# A nanobody at the surface of thioredoxin

The starting design is a 119-residue nanobody modelled against thioredoxin, a small redox protein.

Target sequence: MTSASSGSSTVAVTDDSFSQDVLSSSTPVLVDFWATWCGPCKMVAPVLEEIAGEKAGELTVAKLDVDANPATARDFQVVSIPTLIVFKDGAPVKRIVGAKGKAALLRELNEVL

Starting binder: EVQLVESGGGVVQPGGSLRLSCAASGSTSGIILMAWYRQAPGKQRELVALIDDGGSTKSADSVKGRFTISRVNAKDTVYLQMNSLRPEDTALYYCYMAQEGIYLVLLYWGQGTLVTVSS

Co-folded model of the target and the binder:
């Protein structure tokens, strides 16, 4: 498993780790479905790092590379990227599609946190 | 909307070759990535090879030197040349394409073509 360093605000998750790291988490998890070649994904990444730092302890921000982890992307019907899904108590409670600015993301997140 | 149709699967002996093809139809402008994935019985789907719109490629270590991905942009078609096939290459092979939009990228999967490598 490859994860972010201890100084990074976001963590990597995989098909193999998803159940443990996301579905069994006691903290809500925002999962960013992304790929390295995806321009809009690169636009949203720094915003997600900011949110992860600001909401540490309240929200975990995870990233799942859809090229390497197609099973989870398929399981949650991810048909475009970036797609952000908030999981709370093991269930998806919010889906945000496409690159959005920080204020828009926070408004959507605050509806379920 | 884009639809993907794979062909070229079949039964082949170890050491043999097959060429898979996948054609995109519909509103195909902006396809920036084409790829092949495979799923063997009882296993998770895995990337086999990908090619971007500039022709740069990436392949799984398990197939390097044996499989070659290529594309013909004018036909929105991707190919996988599979040489020196082994029984562990037996799988359902899926075509995958990514289409760039303004603030998102759309992802498309084919229905799969079966490759069986057996004596």
């Amino acid at each position: 498993m490859t994860s972010a360093s201890s100084g990074s605000s976001t963590v990597a998750v995989t098909d193999d780790s998803f159940s443990q790291d996301v579905l069994s988490s006691s903290t809500p998890v925002l999962v960013d479905f992304w790929a390295t070649w995806c321009g809009p994904c690169k636009m949203v990444a720094p915003v997600l790092e900011e949110i992860a730092g600001e909401k540490a302890g309240e929200l975990t921000v995870a990233k799942l590379d859809v090229d390497a982890n197609p099973a989870t992307a398929r399981d949650f019907q991810v048909v475009s990227i970036p797609t952000l899904i908030v999981f709370k108590d093991g269930a998806p409670v919010k889906r945000i599609v496409g690159a959005k600015g920080k204020a828009a993301l926070l408004r959507e997140l605050n509806e379920v946190l | 909307e884009v639809q993907l149709v794979e062909s070229g699967g079949g039964v082949v002996q170890p050491g043999g070759s097959l060429r898979l093809s996948c054609a995109a139809s519909g509103s195909t402008s902006g396809i920036i990535l084409m790829a092949w994935y495979r799923q063997a019985p009882g296993k998770q789907r895995e990337l086999v090879a990908l090619i971007d719109d500039g022709g740069s490629t990436k392949s799984a270590d398990s197939v390097k030197g044996r499989f070659t991905i290529s594309r013909v942009n004018a036909k929105d078609t991707v190919y996988l040349q599979m040489n020196s096939l082994r029984p562990e290459d037996t799988a359902l092979y899926y075509c995958y394409m990514a289409q760039e939009g303004i603030y998102l990228v759309l992802l498309y999967w084919g229905q799969g073509t079966l490759v069986t490598v057996s004596s």

All structures and binding outcomes here are computer predictions, not measurements. Numbering runs sequentially along each chain, without an antibody scheme.

The binder's CDR3 lies along target loops, with backbone hydrogen bonds from Y103 to target A99, V105 to target I81, and L107 to target V79. Binder I32, L33, A98 and V105 gather around target W37. From the framework, Y37 meets target D67 and P70, W109 rests on P70, and R45 lies against target P70 and R74.

## CDR3 and the target loops

Is Y103→G expected to strengthen, weaken or preserve binding? It preserves it, by this estimate. Glycine keeps the hydrogen bond to target A99, which runs between backbones and needs no side chain. The tyrosine ring seems to add little. The starting design remains the parent.

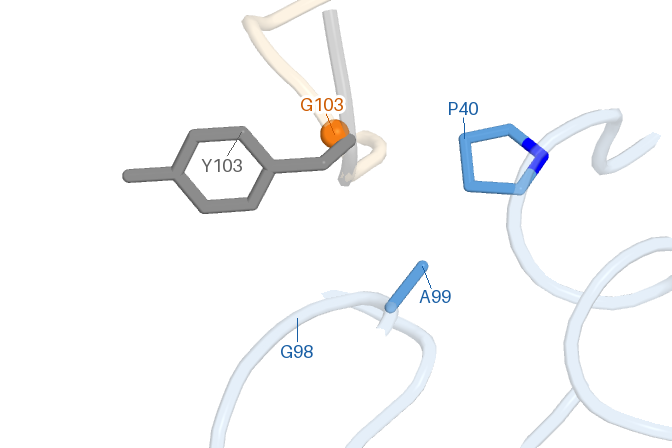
Y103→G near target P40, G98 and A99, with the old side chain gray, the new residue orange and the target blue. The close-ups each come from a single predicted structure, whose polar contacts are dashed; only those that persist from model to model count as bonds in the text.

Would L107→A be worth keeping? No, predicted binding declines sharply. Leucine nestles against target V79 and I81 while its backbone bonds to V79, but the alanine variant cannot be placed reliably. A methyl group is probably too short to cover this hydrophobic patch.

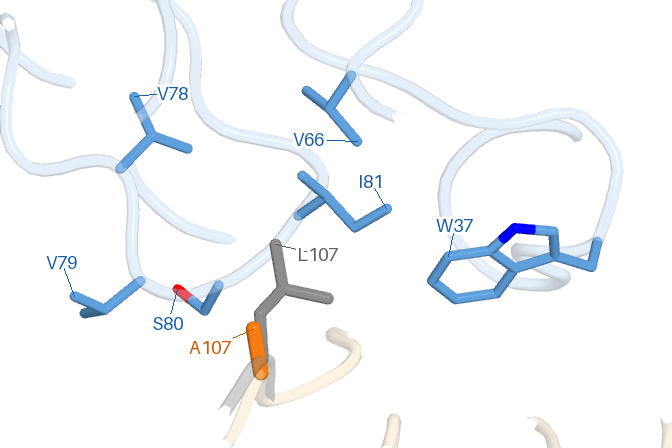
L107→A near target W37, V79 and I81.

Does S29→F + V105→I rate as positive, negative or null for affinity? Null, most likely, so the parent stays. Position 29 in CDR1 makes no lasting target contact in either form. Isoleucine keeps valine's contacts with target W37 and C38 and its backbone bond, and also leans on P40 and I81. Extra contact need not mean a predicted gain.

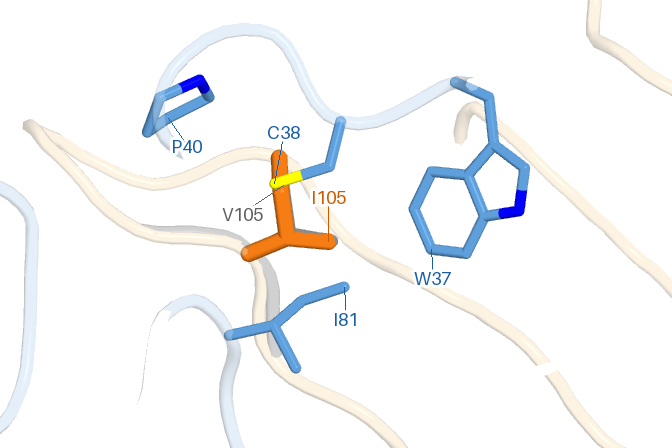
V105→I among target W37, C38, P40 and I81.

Which way does V105→Q shift predicted affinity? Downward, and steeply. Glutamine keeps the bond to target I81 and the contact with C38, but trades nonpolar contact with W37 for a hydrogen bond to its backbone. Binder I32 also loses W37, while L107 gains target S80. The new bond apparently cannot repay the cost of putting a polar amide in a greasy site.

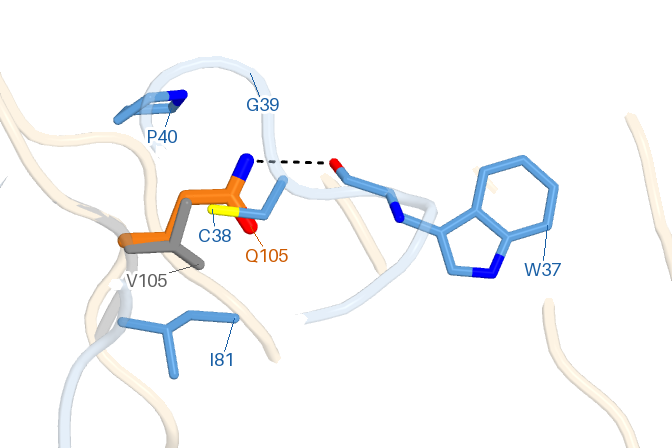
V105→Q among target W37, C38 and I81.

What is the verdict on L33→A + Y103→N? Favourable: modelled binding improves, and this becomes the parent. The smaller CDR1 residue still touches target W37, and asparagine keeps the backbone bond to target A99. Binder K58 in CDR2 gains a salt bridge with target D67. Less bulk at 33 may let the surfaces settle together, though neither edit is tested alone.

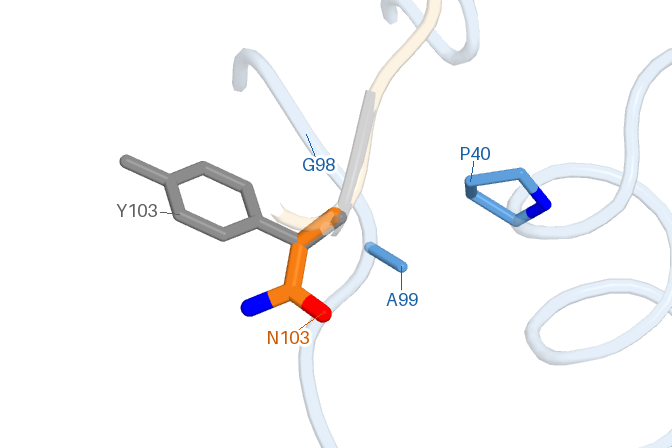
Y103→N near target P40, G98 and A99.

Does N103→M strengthen, weaken or preserve binding? It preserves it, by this estimate, and N103 stays. Methionine retains the backbone bond and adds contact with target M43 and A99. As with glycine, the backbone appears to matter more here than the side chain.

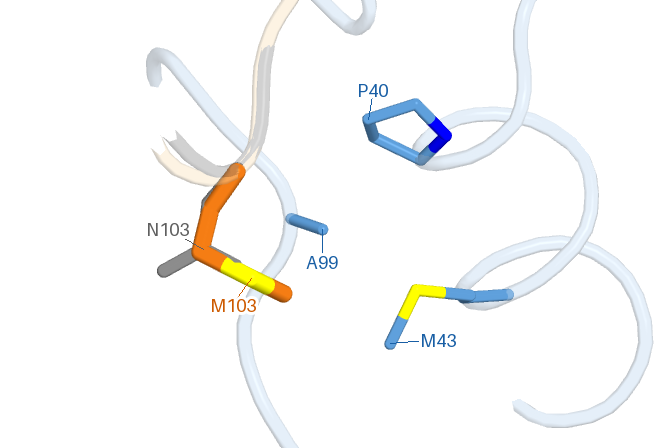
N103→M near target P40, M43 and A99.

## CDR2 and the far end of CDR3

If L50→W + L106→I were adopted, would the pair be worth keeping? No, computed binding declines. In CDR2, L50 only grazes target W37 and D67, whereas tryptophan presses against W37, and the salt bridge from binder K58 disappears. Position 106 stays at the fringe of target V79 and S80. The large ring may disturb its neighbours, but this trial cannot separate the edits.

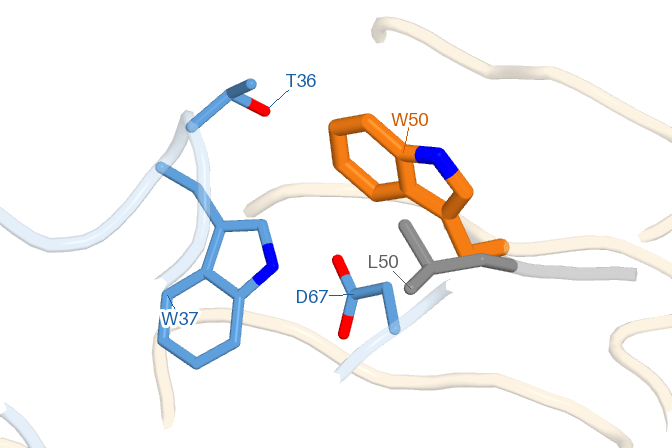
L50→W near target T36, W37 and D67.

Is L107→I positive, negative or null for affinity? Negative, the prediction suggests. Isoleucine keeps the backbone bond and the contacts with target V79 and I81, while binder R45 loses contact with target R74. Branching nearer the backbone may alter the fit in this parent, but the contacts do not clearly explain the drop.

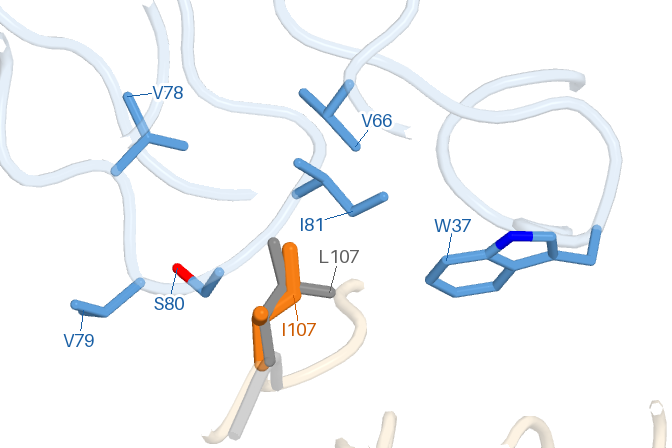
L107→I near target V78, V79 and I81.

In which direction does L50→G move affinity? Downward; it is predicted to drop. Leucine's light touch on target W37 and D67 gives way to no stable contact. Even a marginal side chain may support its neighbours, and glycine may loosen the local backbone. The parent keeps L50.

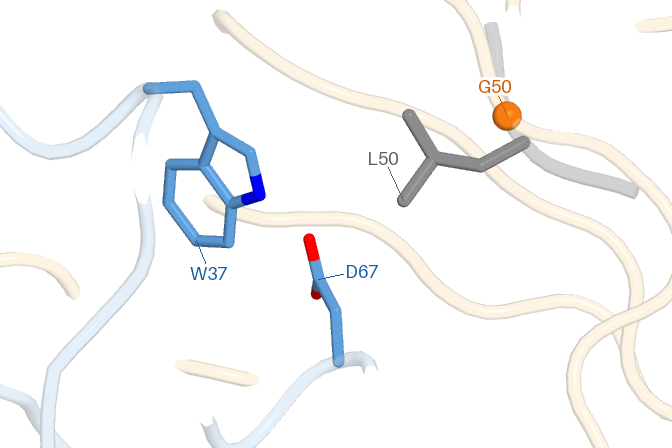
L50→G near target W37 and D67.

## Around target W37

How does A98→Y fare? Unfavourably, with weaker predicted binding. This CDR3 alanine sits against target W37. Tyrosine also reaches target A35 and D67, hydrogen-bonding to the latter, while binder Q44 bonds to target D16 and binder D52 meets W37. However, binder I32 and A33 lose W37, and K58 loses its salt bridge. The ring seems to make new contacts by displacing more useful ones.

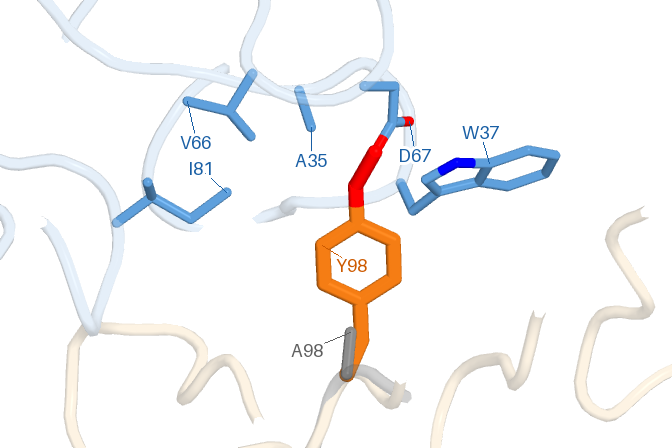
A98→Y among target A35, W37 and D67.

What is the best estimate for I32→F: stronger, weaker or unchanged binding? Much weaker, by this estimate. Isoleucine in CDR1 fits against target W37, whereas phenylalanine only brushes it, and the K58 bridge to target D67 is lost. Both side chains are hydrophobic, so shape is the likely difficulty.

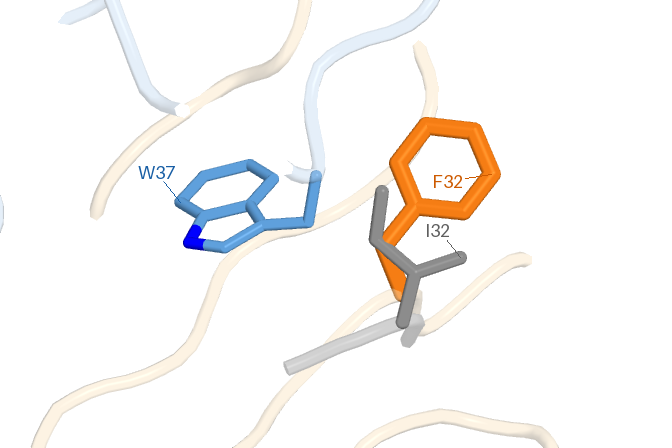
I32→F beside target W37.

Would V105→D be worth adopting? No, modelled binding falls steeply. Valine lies against target W37 and C38, while the aspartate variant has no dependable bound arrangement. Burying a carboxylate means stripping away its water, probably with little compensation here. Together with the glutamine and isoleucine trials, this points to a nonpolar site.

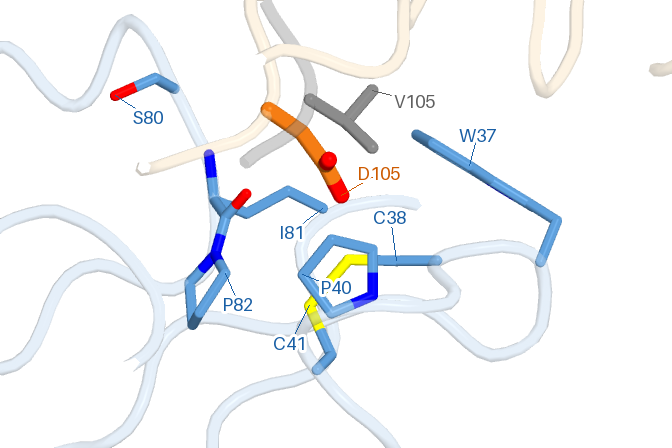
V105→D, laid onto the parent's pose, among target W37, C38, P40 and I81.

How does A98→W + N103→I rate for affinity? Strongly negative, by prediction. Isoleucine keeps the backbone bond to target A99. Tryptophan touches target W37 and bonds to D67, but binder A33 and Y96 lose W37, and K58 loses its bridge. Given the earlier tolerance at 103 and the tyrosine result, crowding at 98 is the likelier cause, though it is not isolated.

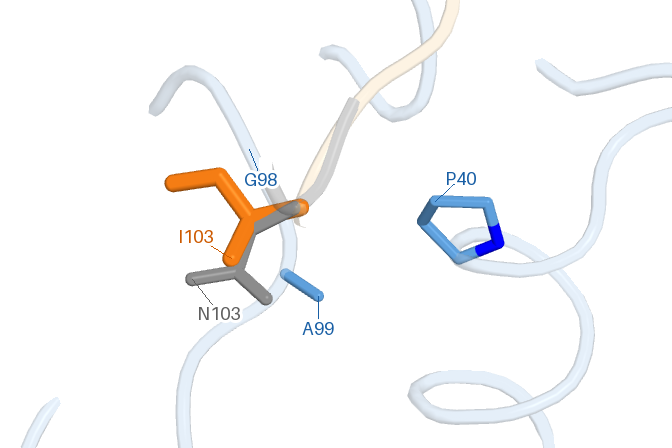
N103→I near target P40, G98 and A99.

Which way is D52→E expected to shift affinity? Upward; predicted affinity rises, making this the parent. Aspartate in CDR2 has no consistent target contact, but glutamate reaches target W37. Its extra methylene probably supplies the length to lie against the ring, since no new salt bridge appears.

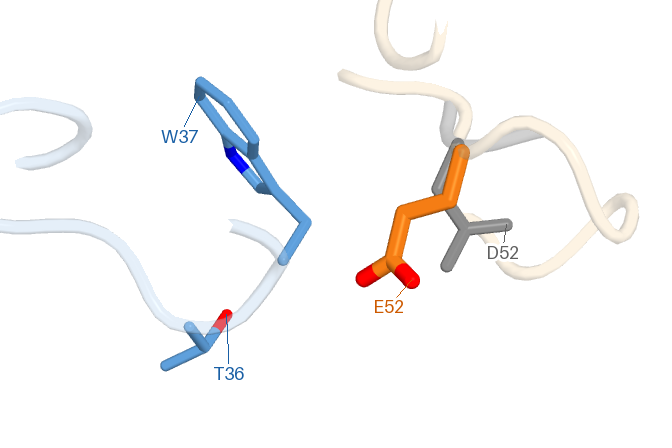
D52→E near target T36 and W37.

What is the verdict on A98→G? Favourable: computed binding improves, and the edit joins the parent. Glycine gives up most of alanine's contact with target W37, but binder L107 now reaches that ring. Removing the methyl group may let W37 settle against the leucine, which fits the poorer results with large residues at 98.

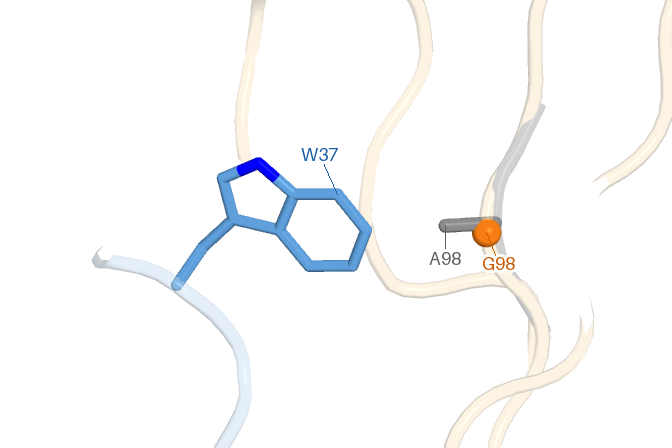
A98→G beside target W37.

Does Y96→M + L107→I strengthen, weaken or preserve binding? It preserves it, by this estimate, so the parent stands. Methionine in CDR3 only skims target W37, where tyrosine rests against it. Isoleucine keeps the backbone bond and contact with target I81 but no longer lies against W37 or V79. At target P70, binder R45 gains contact as W109 loses it. These changes do not explain why the pair is tolerated when L107→I alone sets back an earlier parent.

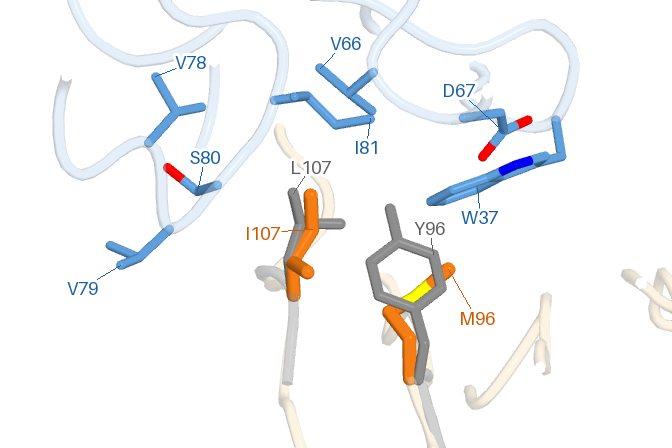
Y96→M + L107→I near target W37, D67, V79 and I81.

## The interface as a whole

The best design carries L33→A + D52→E + A98→G + Y103→N. It is predicted to bind far better than the start, and its interface is modelled with confidence.

Final binder: EVQLVESGGGVVQPGGSLRLSCAASGSTSGIIAMAWYRQAPGKQRELVALIEDGGSTKSADSVKGRFTISRVNAKDTVYLQMNSLRPEDTALYYCYMGQEGINLVLLYWGQGTLVTVSS

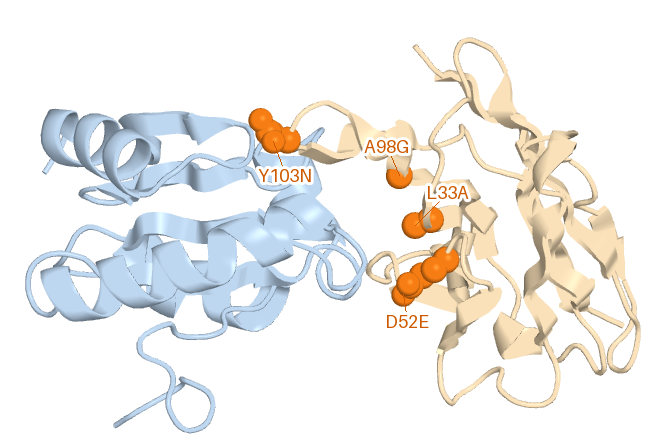
The final complex, with the target pale blue, the binder pale orange and side chains that differ from the start as orange spheres.

The predictions favour a close but uncrowded enclosure of target W37, built from binder I32, A33, L50, E52, Y96, V105 and L107. They prefer isoleucine to phenylalanine at 32, leucine at 50, the reach of glutamate at 52, and the room that glycine leaves at 98.

Along CDR3, they favour backbone bonds to target A99, I81 and V79, with a branched nonpolar residue at 105 and leucine as the safest choice at 107. Position 103 accepts varied side chains. Nearby, binder Y37 and W109 cover target P70, and K58 pairs with target D67.

The changes to avoid, by these predictions, are polar or charged residues at 105, truncation at 50 or 107, and aromatic replacements at 32, 98 and possibly 50, which repeatedly coincide with loss of the salt bridge to target D67.